# Exploring a minibinder's interface with anthranilate synthase component 2

The target is anthranilate synthase component 2, from Archaea.

Target sequence: MLLVVDNLSSFMPHLIRSLSILDARYVVRRYSELSHDVVGEYDGIILSGRRSNERSMNVVNMHIVDTAYREDRPLLGICYGAEIIALAMGGTIRRIGKVVGEEEVYVNEDSPIANNGRMMVYESHDYSIATLPSVLKSVAYSRSCSNEIIVHISKPIFGTQFHPEASNSYGLDLLRRFVMLARR

Starting minibinder: MAKVSEKDLKGAELLAQRNNVELYKKGNKLIIVRRDENGKIKHSAEWEKDEDGEYILIRQGPNKKFAEIDVKGAEESPQEVLKQVEEVLSQ

The two are predicted to dock like this:
């Protein structure tokens, strides 16, 4: 059973469709309805992107990240979700201007959610992950972003700056790998 | 950790100080630091104002409670922001 944290993403319908295609078992909860204490009830956590900047959203999502880390829960952050993972673990974000549309991403290191190679993905973001803490590494880049996929060095914690839920078969395969990893 | 350093404060304008907590402005950024008894930065956070005038948290640590701070009125009411910081960080 996956927990999908809805941070008011415009891509929530795409994420729900993708998880349904994958025959995943999931529940969707808005960030405003959650306490981080429920993280341990789930086999894995997905943090959605967001539409608007909200102070309480950062608080809730950072607490979820910390709890998932402490309890060894598989965690995937999408766009905002990846940025909040980076911020929670001591990284930084930087404004780069609007990046919207299809983009080529180069995966330059194998990871549990993606193999070395090329992906065609959908981007929709204004910020990017800039400085990574030593506990996170980048395994993919694009012309617009050097940190397209981040991976924790020892925990099943992942982030994508792009939206896999909107990235056709490439994104669906990434989500499938995460779903399978969370099933154990 | 990406903690704010003394170099980051170079050229910044001190808007207010309350006890061991300082609020700075540097261009479109706001920086809060909390110092220990020896004057070293113990906790810090940094926000950047976007095109819409909203402050985006771009760095924090090691205390994760900085996400609870509302910095929107910092230039007009900096002492009120520092009161929030003291309440949040004392918990």
């Amino acid at each position: 059973m996956l927990l999908v944290v809805d941070n008011l993403s415009s891509f929530m319908p795409h994420l729900i469709r993708s998880l349904s295609i994958l025959d995943a078992r999931y529940v969707v909860r808005r960030y405003s309805e959650l306490s981080h204490d429920v993280v341990g009830e789930y086999d894995g956590i997905i943090l959605s992107g967001r539409r608007s900047n909200e102070r309480s959203m950062n608080v809730v999502n950072m607490h979820i990240v910390d709890t998932a880390y402490r309890e060894d829960r598989p965690l995937l952050g999408i766009c905002y979700g990846a940025e909040i993972i980076a911020l929670a673990m001591g990284g930084t974000i930087r404004r780069i201007g609007k990046v919207v549309g299809e983009e080529e991403v180069y995966v330059n290191e194998d990871s549990p959610i993606a193999n070395n190679g090329r992906m065609m993905v959908y981007e929709s973001h204004d910020y990017s992950i800039a400085t990574l803490p030593s506990v996170l590494k980048s395994v993919a880049y694009s012309r617009s972003c050097s940190n397209e996929i981040i991976v924790h060095i020892s925990k099943p914690i992942f982030g994508t700056q792009f939206h896999p839920e909107a990235s056709n078969s490439y994104g669906l395969d990434l989500l499938r790998r995460f779903v399978m990893l969370a099933r154990r | 950790m990406a903690k704010v350093s003394e170099k980051d404060l170079k050229g910044a304008e001190l808007l207010a100080q309350r006890n061991n907590v300082e609020l700075y402005k540097k261009g479109n950024k706001l920086i809060i630091v909390r110092r220990d008894e020896n004057g070293k930065i113990k906790h810090s956070a940094e926000w950047e104002k976007d095109e819409d005038g909203e402050y985006i948290l771009i760095r924090q640590g090691p205390n994760k409670k900085f996400a609870e701070i509302d910095v929107k009125g910092a230039e007009e009411s900096p002492q009120e922001v520092l009161k929030q910081v003291e309440e949040v960080l004392s918990q």

All structures and binding effects described here are computed predictions, not measurements.

## The binder's fourth and fifth strands

Q: What does E48D, on the binder's fourth strand, do to the starting design?

A: The modelled interface improves greatly, and this mutant becomes the incumbent, the design on which further substitutions are made and judged. Glu48 only grazes the target's Arg95 and Tyr127. Asp48 rests against both, forming a salt bridge with the arginine and a hydrogen bond with the tyrosine. The shorter side chain probably positions the same charge better, outweighing a lost backbone hydrogen bond between binder Ala2 and target Gly90.

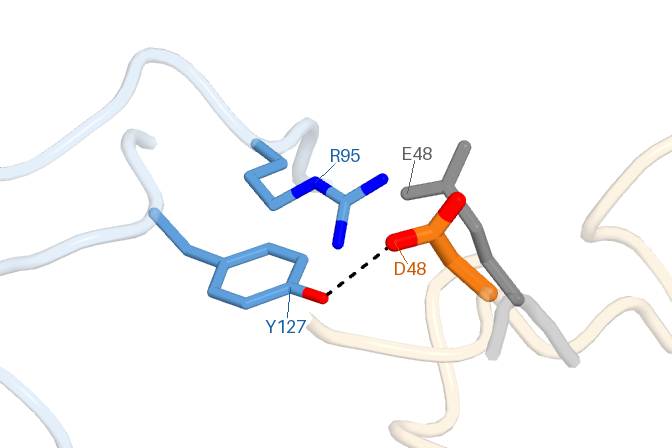
E48D, with the old side chain in gray, the new one in orange, and target Arg95 and Tyr127 in blue. The close-ups each come from a single predicted structure, whose polar contacts are dashed; the description keeps to bonds found in a majority of the models.

Q: How does I58L, on the fifth strand, compare?

A: It comes out level in the prediction, so Ile58 stays. Both isomers lie against target Ile93 and Tyr127 and share a backbone hydrogen bond with Ile93. Binder Gln60 loses contact with target Met62, at no evident cost.

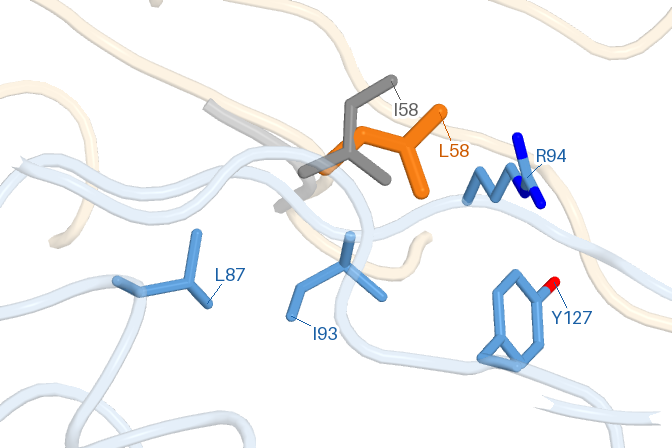
I58L among target Leu87, Ile93, Arg94 and Tyr127.

Q: What happens when D50E lengthens an acid on the fourth strand?

A: The modelled interface deteriorates sharply. Asp50 sits against target Tyr127, whereas the mutant cannot be placed reliably on the target. Since the charge is unchanged, the extra length may be the problem.

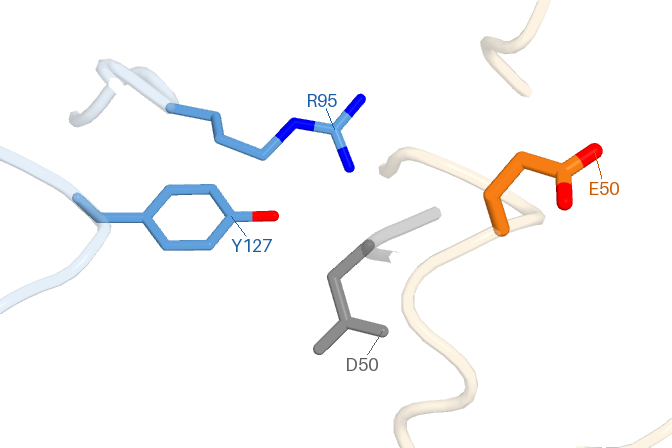
D50E overlaid on the incumbent's pose, near target Arg95 and Tyr127.

## The binder's loops and neighboring strand positions

Q: Does A2T, in the N-terminal loop, make a difference?

A: It is predicted to be harmless but no help, and Ala2 remains. Alanine rests on target Gly90. Threonine, which brings a hydroxyl group, hydrogen-bonds to that glycine's backbone and reaches target Thr131, yet these contacts yield no overall gain.

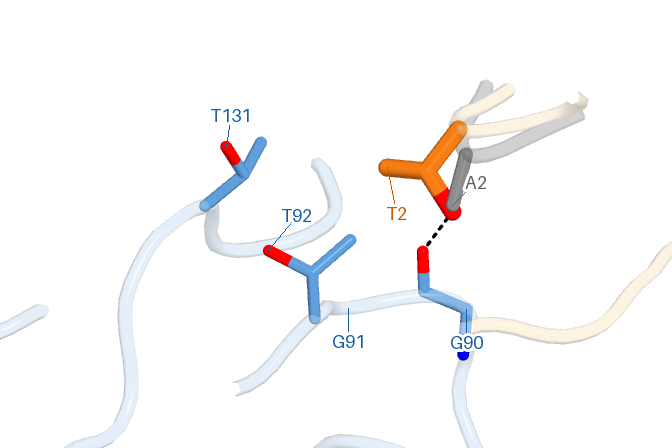
A2T beside target Gly90, Gly91, Thr92 and Thr131.

Q: What about E68F, which puts an aromatic ring in the loop after the fifth strand?

A: This mutant is far inferior by the score, and its position on the target is uncertain. Glu68 hydrogen-bonds to target Arg55 through its backbone. Phenylalanine has the same backbone atoms, so perhaps its bulky, nonpolar ring disturbs how the loop meets the target helix.

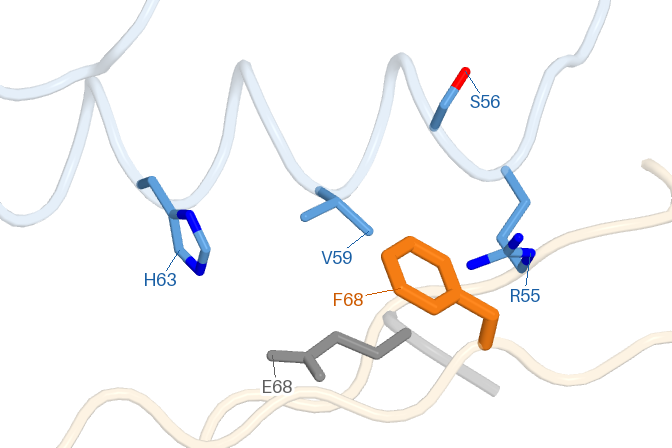
E68F superimposed on the incumbent's pose, with target Arg55, Ser56, Val59 and His63.

Q: How does the fourth strand respond to K49A?

A: The mutant falls far behind in the prediction, with no dependable bound arrangement. Lys49 makes a backbone hydrogen bond to target Arg95, which alanine could also make, so the contacts do not explain the result. A long, positive side chain may help support the binder's own structure.

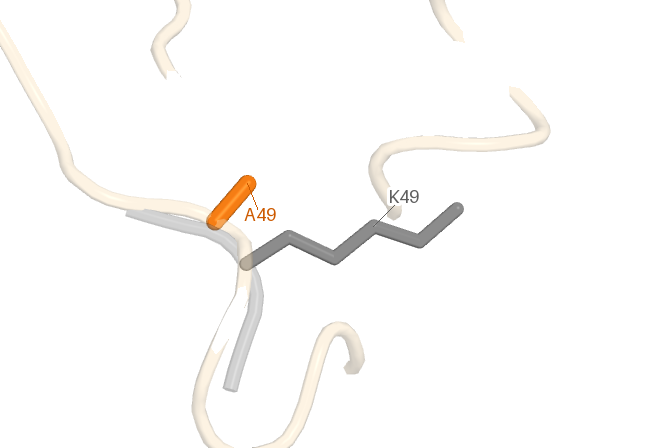
K49A laid onto the incumbent's pose, with no target residue near enough to draw.

Q: What comes of K7E+R34Y+E68S, which changes two loops and the third strand?

A: The modelled interface improves, and all three substitutions enter the incumbent. Binder positions 7 and 34 make no consistent target contact before or after, while the small, polar Ser68 keeps the backbone hydrogen bond to target Arg55. These contacts offer no clear explanation, and no single substitution can take the credit.

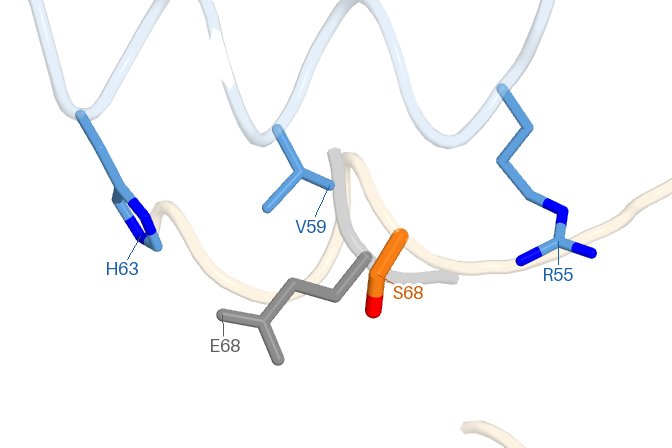
E68S alongside target Arg55, Val59 and His63.

Q: Does it matter if E54Q removes a charge from the fifth strand?

A: The prediction hardly moves, and Glu54 is retained. Acid and amide alike only brush target Asn53, suggesting that the charge counts for little at this edge of the interface.

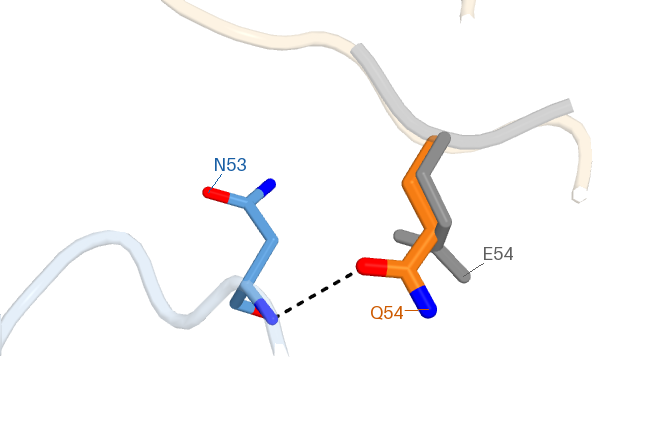
E54Q next to target Asn53.

Q: Back on the fourth strand, how does D50Y fare?

A: It is predicted to be very harmful. Asp50's contact with target Tyr127 gives way to a complex too uncertain to interpret. With both a longer acid and an aromatic ring faring badly, this position appears to need something compact.

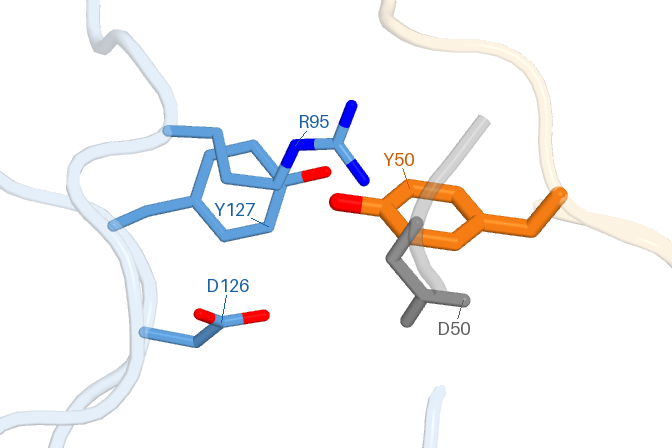
D50Y overlaid on the incumbent's pose, near target Arg95, Asp126 and Tyr127.

Q: What if Y55L trades a ring for an aliphatic side chain on the fifth strand?

A: The two designs are about equal by the score, so Tyr55 stays. Either residue hydrogen-bonds to target Asn53 through its backbone, which plausibly makes the ring dispensable.

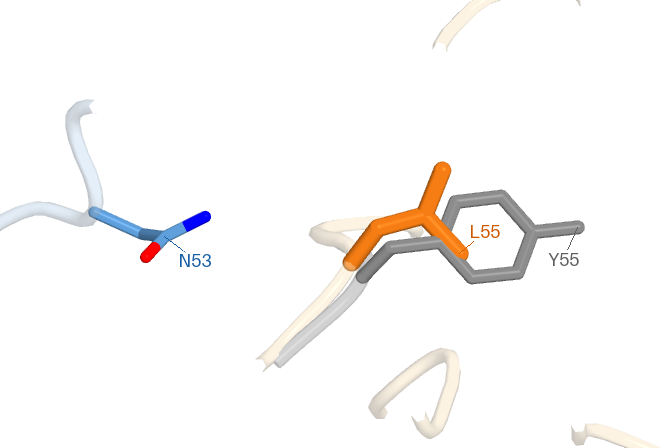
Y55L beside target Asn53.

Q: What is the effect of A67D, in the loop following that strand?

A: The mutant comes out behind in the prediction. Ala67 lies against target Met62, and Asp67 touches target Val59 as well. Both of these helix residues are hydrophobic, so the carboxylate probably gives up water without finding a polar partner in return.

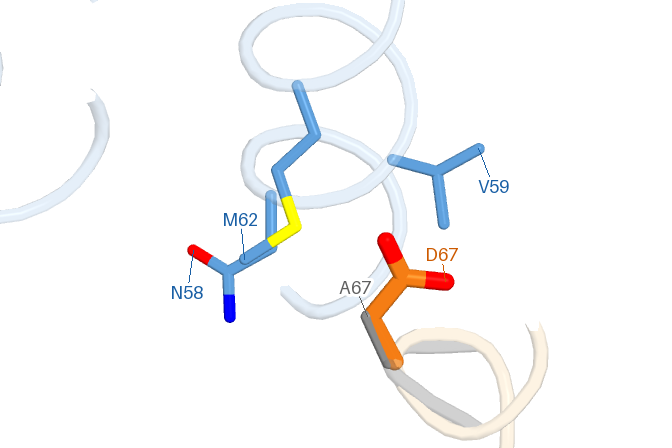
A67D facing target Asn58, Val59 and Met62.

Q: Does M1H, at the very start of the binder, change anything?

A: The modelled interface holds steady overall, and Met1 is kept. Methionine leans on target Pro133, while histidine merely skims target Gly90, Thr92 and Thr131. Elsewhere, binder Lys64 settles against target Asp66 and Ala88, but the rearrangement brings no net benefit.

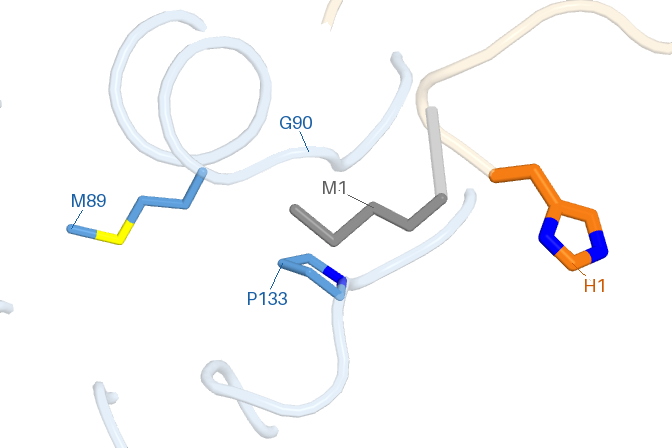
M1H with target Met89, Gly90 and Pro133.

## Along the target strand from Thr92 to Arg95

Q: What happens when I58W enlarges a hydrophobic residue on the binder's fifth strand?

A: The modelled interface deteriorates severely, leaving no trustworthy placement for the binder. Ile58 pairs its backbone with target Ile93 and nestles against that residue and target Tyr127. Given that leucine is tolerated, tryptophan is probably too large to fit while the strands stay paired.

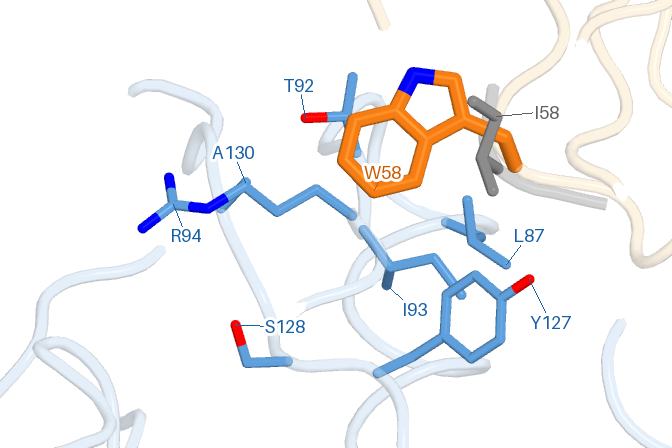
I58W laid onto the incumbent's pose, among target residues including Leu87, Thr92, Ile93 and Tyr127.

Q: And R59Y, one position further along?

A: By the score it is far inferior. Arg59 lies against target Thr92, but the mutant has no reliable bound position. A rigid ring may be a poor replacement for arginine's flexible chain, though the lost charge could also matter.

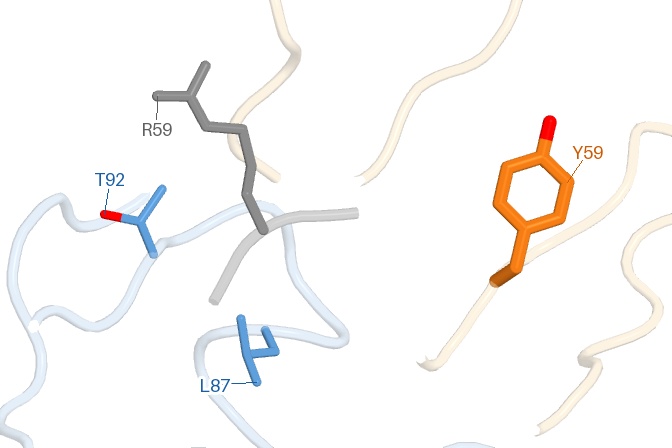
R59Y superimposed on the incumbent's pose, with target Leu87 and Thr92.

Q: How does K49R, exchanging one basic residue for another on the fourth strand, turn out?

A: It ties in the prediction, and Lys49 remains. Arg49 preserves the backbone hydrogen bond to target Arg95. Set beside the alanine result, this suggests that length, positive charge or both matter here, even though the target contact runs through the backbone.

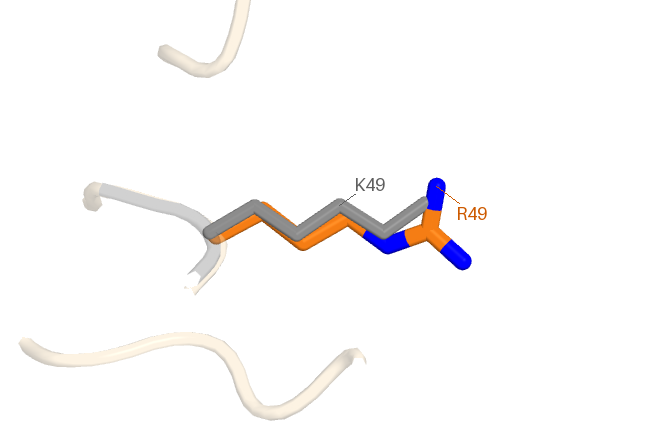
K49R, with no target residue close enough to show.

Q: What does D48E do, restoring the original glutamate in the current incumbent?

A: The reversal is predicted to be harmful, so Asp48 stays. Glu48 still hydrogen-bonds to target Tyr127, but loses the close fit against it and the salt bridge to target Arg95. Binder Lys49 also loses its backbone bond to that arginine. Binder Ala2 regains its backbone bond with target Gly90, and binder Lys64 settles against target Ala88, without making up the difference. Aspartate's shorter reach again seems the better match.

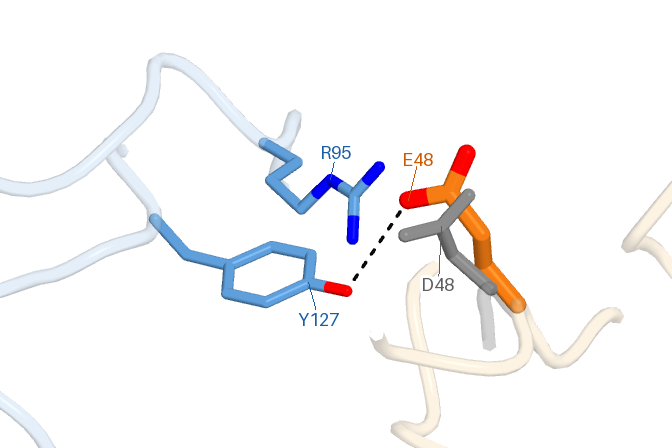
D48E beside target Arg95 and Tyr127.

## The helical surface around target Met62

Q: What follows from M1I+Q60W+I69H, which alters two loops and the fifth strand?

A: The combination is inferior by the score, and none of it is kept. Like Gln60, Trp60 contacts target Met62, and it adds contacts with target Leu87 and Ala88, including a hydrogen bond to the Leu87 backbone. However, binder Lys64 loses its hydrogen bond to the Ala88 backbone. Ile1 trades methionine's contact with target Pro133 for glancing ones with target Gly90, Thr131 and Leu132, while His69 loses isoleucine's faint touch on target Arg55. The blame cannot be assigned to any one substitution.

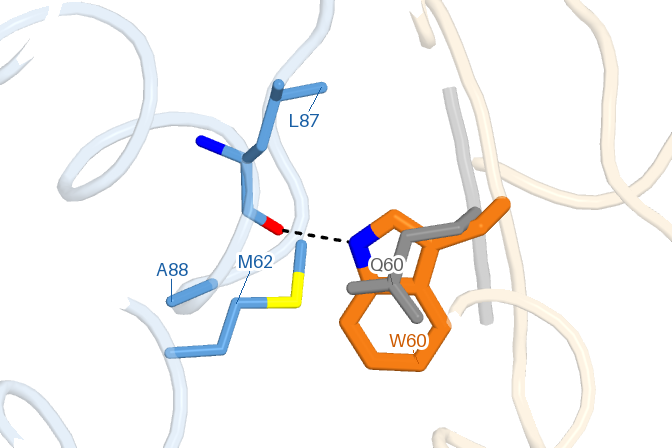
Q60W with target Met62, Leu87 and Ala88.

Q: What about A67I, a branched side chain in the loop after the fifth strand?

A: It comes out ahead in the prediction and joins the incumbent. Ile67 keeps alanine's contact with target Met62 and extends to target Asn58, although binder Gln60 no longer rests on that methionine. Since aspartate is predicted to be harmful here, the gain probably reflects added nonpolar surface against a partly hydrophobic helix face.

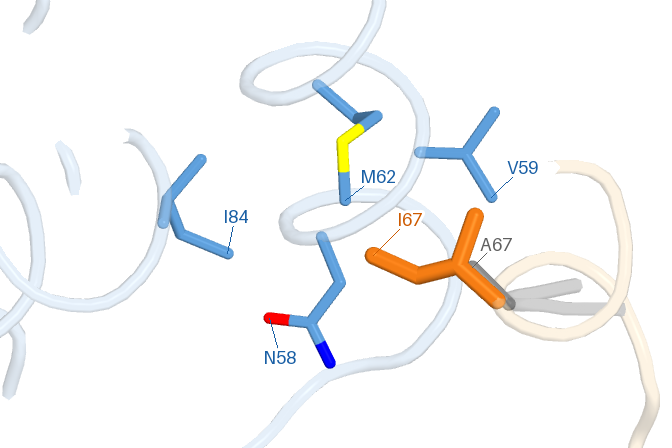
A67I among target Asn58, Val59, Met62 and Ile84.

## The interface as a whole

The best design overall carries K7E+R34Y+E48D+A67I+E68S. It is far superior to the starting design by the score, and its interface is predicted with confidence.

Final minibinder: MAKVSEEDLKGAELLAQRNNVELYKKGNKLIIVYRDENGKIKHSAEWDKDEDGEYILIRQGPNKKFISIDVKGAEESPQEVLKQVEEVLSQ

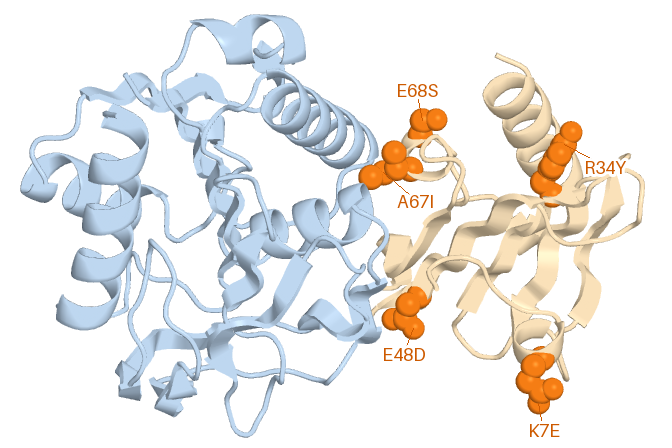
The final complex, with the target in pale blue, the binder in pale orange and side chains that differ from the start as orange spheres.

At the target's Arg95 and Tyr127, the predictions favor short acids. Binder Asp48 supplies a salt bridge and a hydrogen bond, and binder Asp50 rests against the tyrosine. Glutamate is disfavored at both positions, as is tyrosine at 50. Between them, position 49 does well with a long, basic side chain and poorly with alanine.

Along the target strand, the predictions favor a medium-sized aliphatic residue, isoleucine or leucine, at binder position 58, whose backbone pairs with target Ile93. Next door, they prefer Arg59 to tyrosine against target Thr92. Binder Tyr55 and Ile56 extend the interface to target Asn53.

Against the target helices, the preference is for hydrophobic isoleucine at binder position 67 and a polar residue at 68, where serine or glutamate preserves the backbone bond to target Arg55. Binder Asp70 also meets that arginine, and binder Lys64 forms a salt bridge with target Asp66, though neither position is varied. Single substitutions at binder positions 1, 2, 54 and 55 make little predicted difference. Above all, the predictions favor side chains of the appropriate size, avoiding an acid at binder position 67 and aromatic bulk at 50, 58, 59 and 68.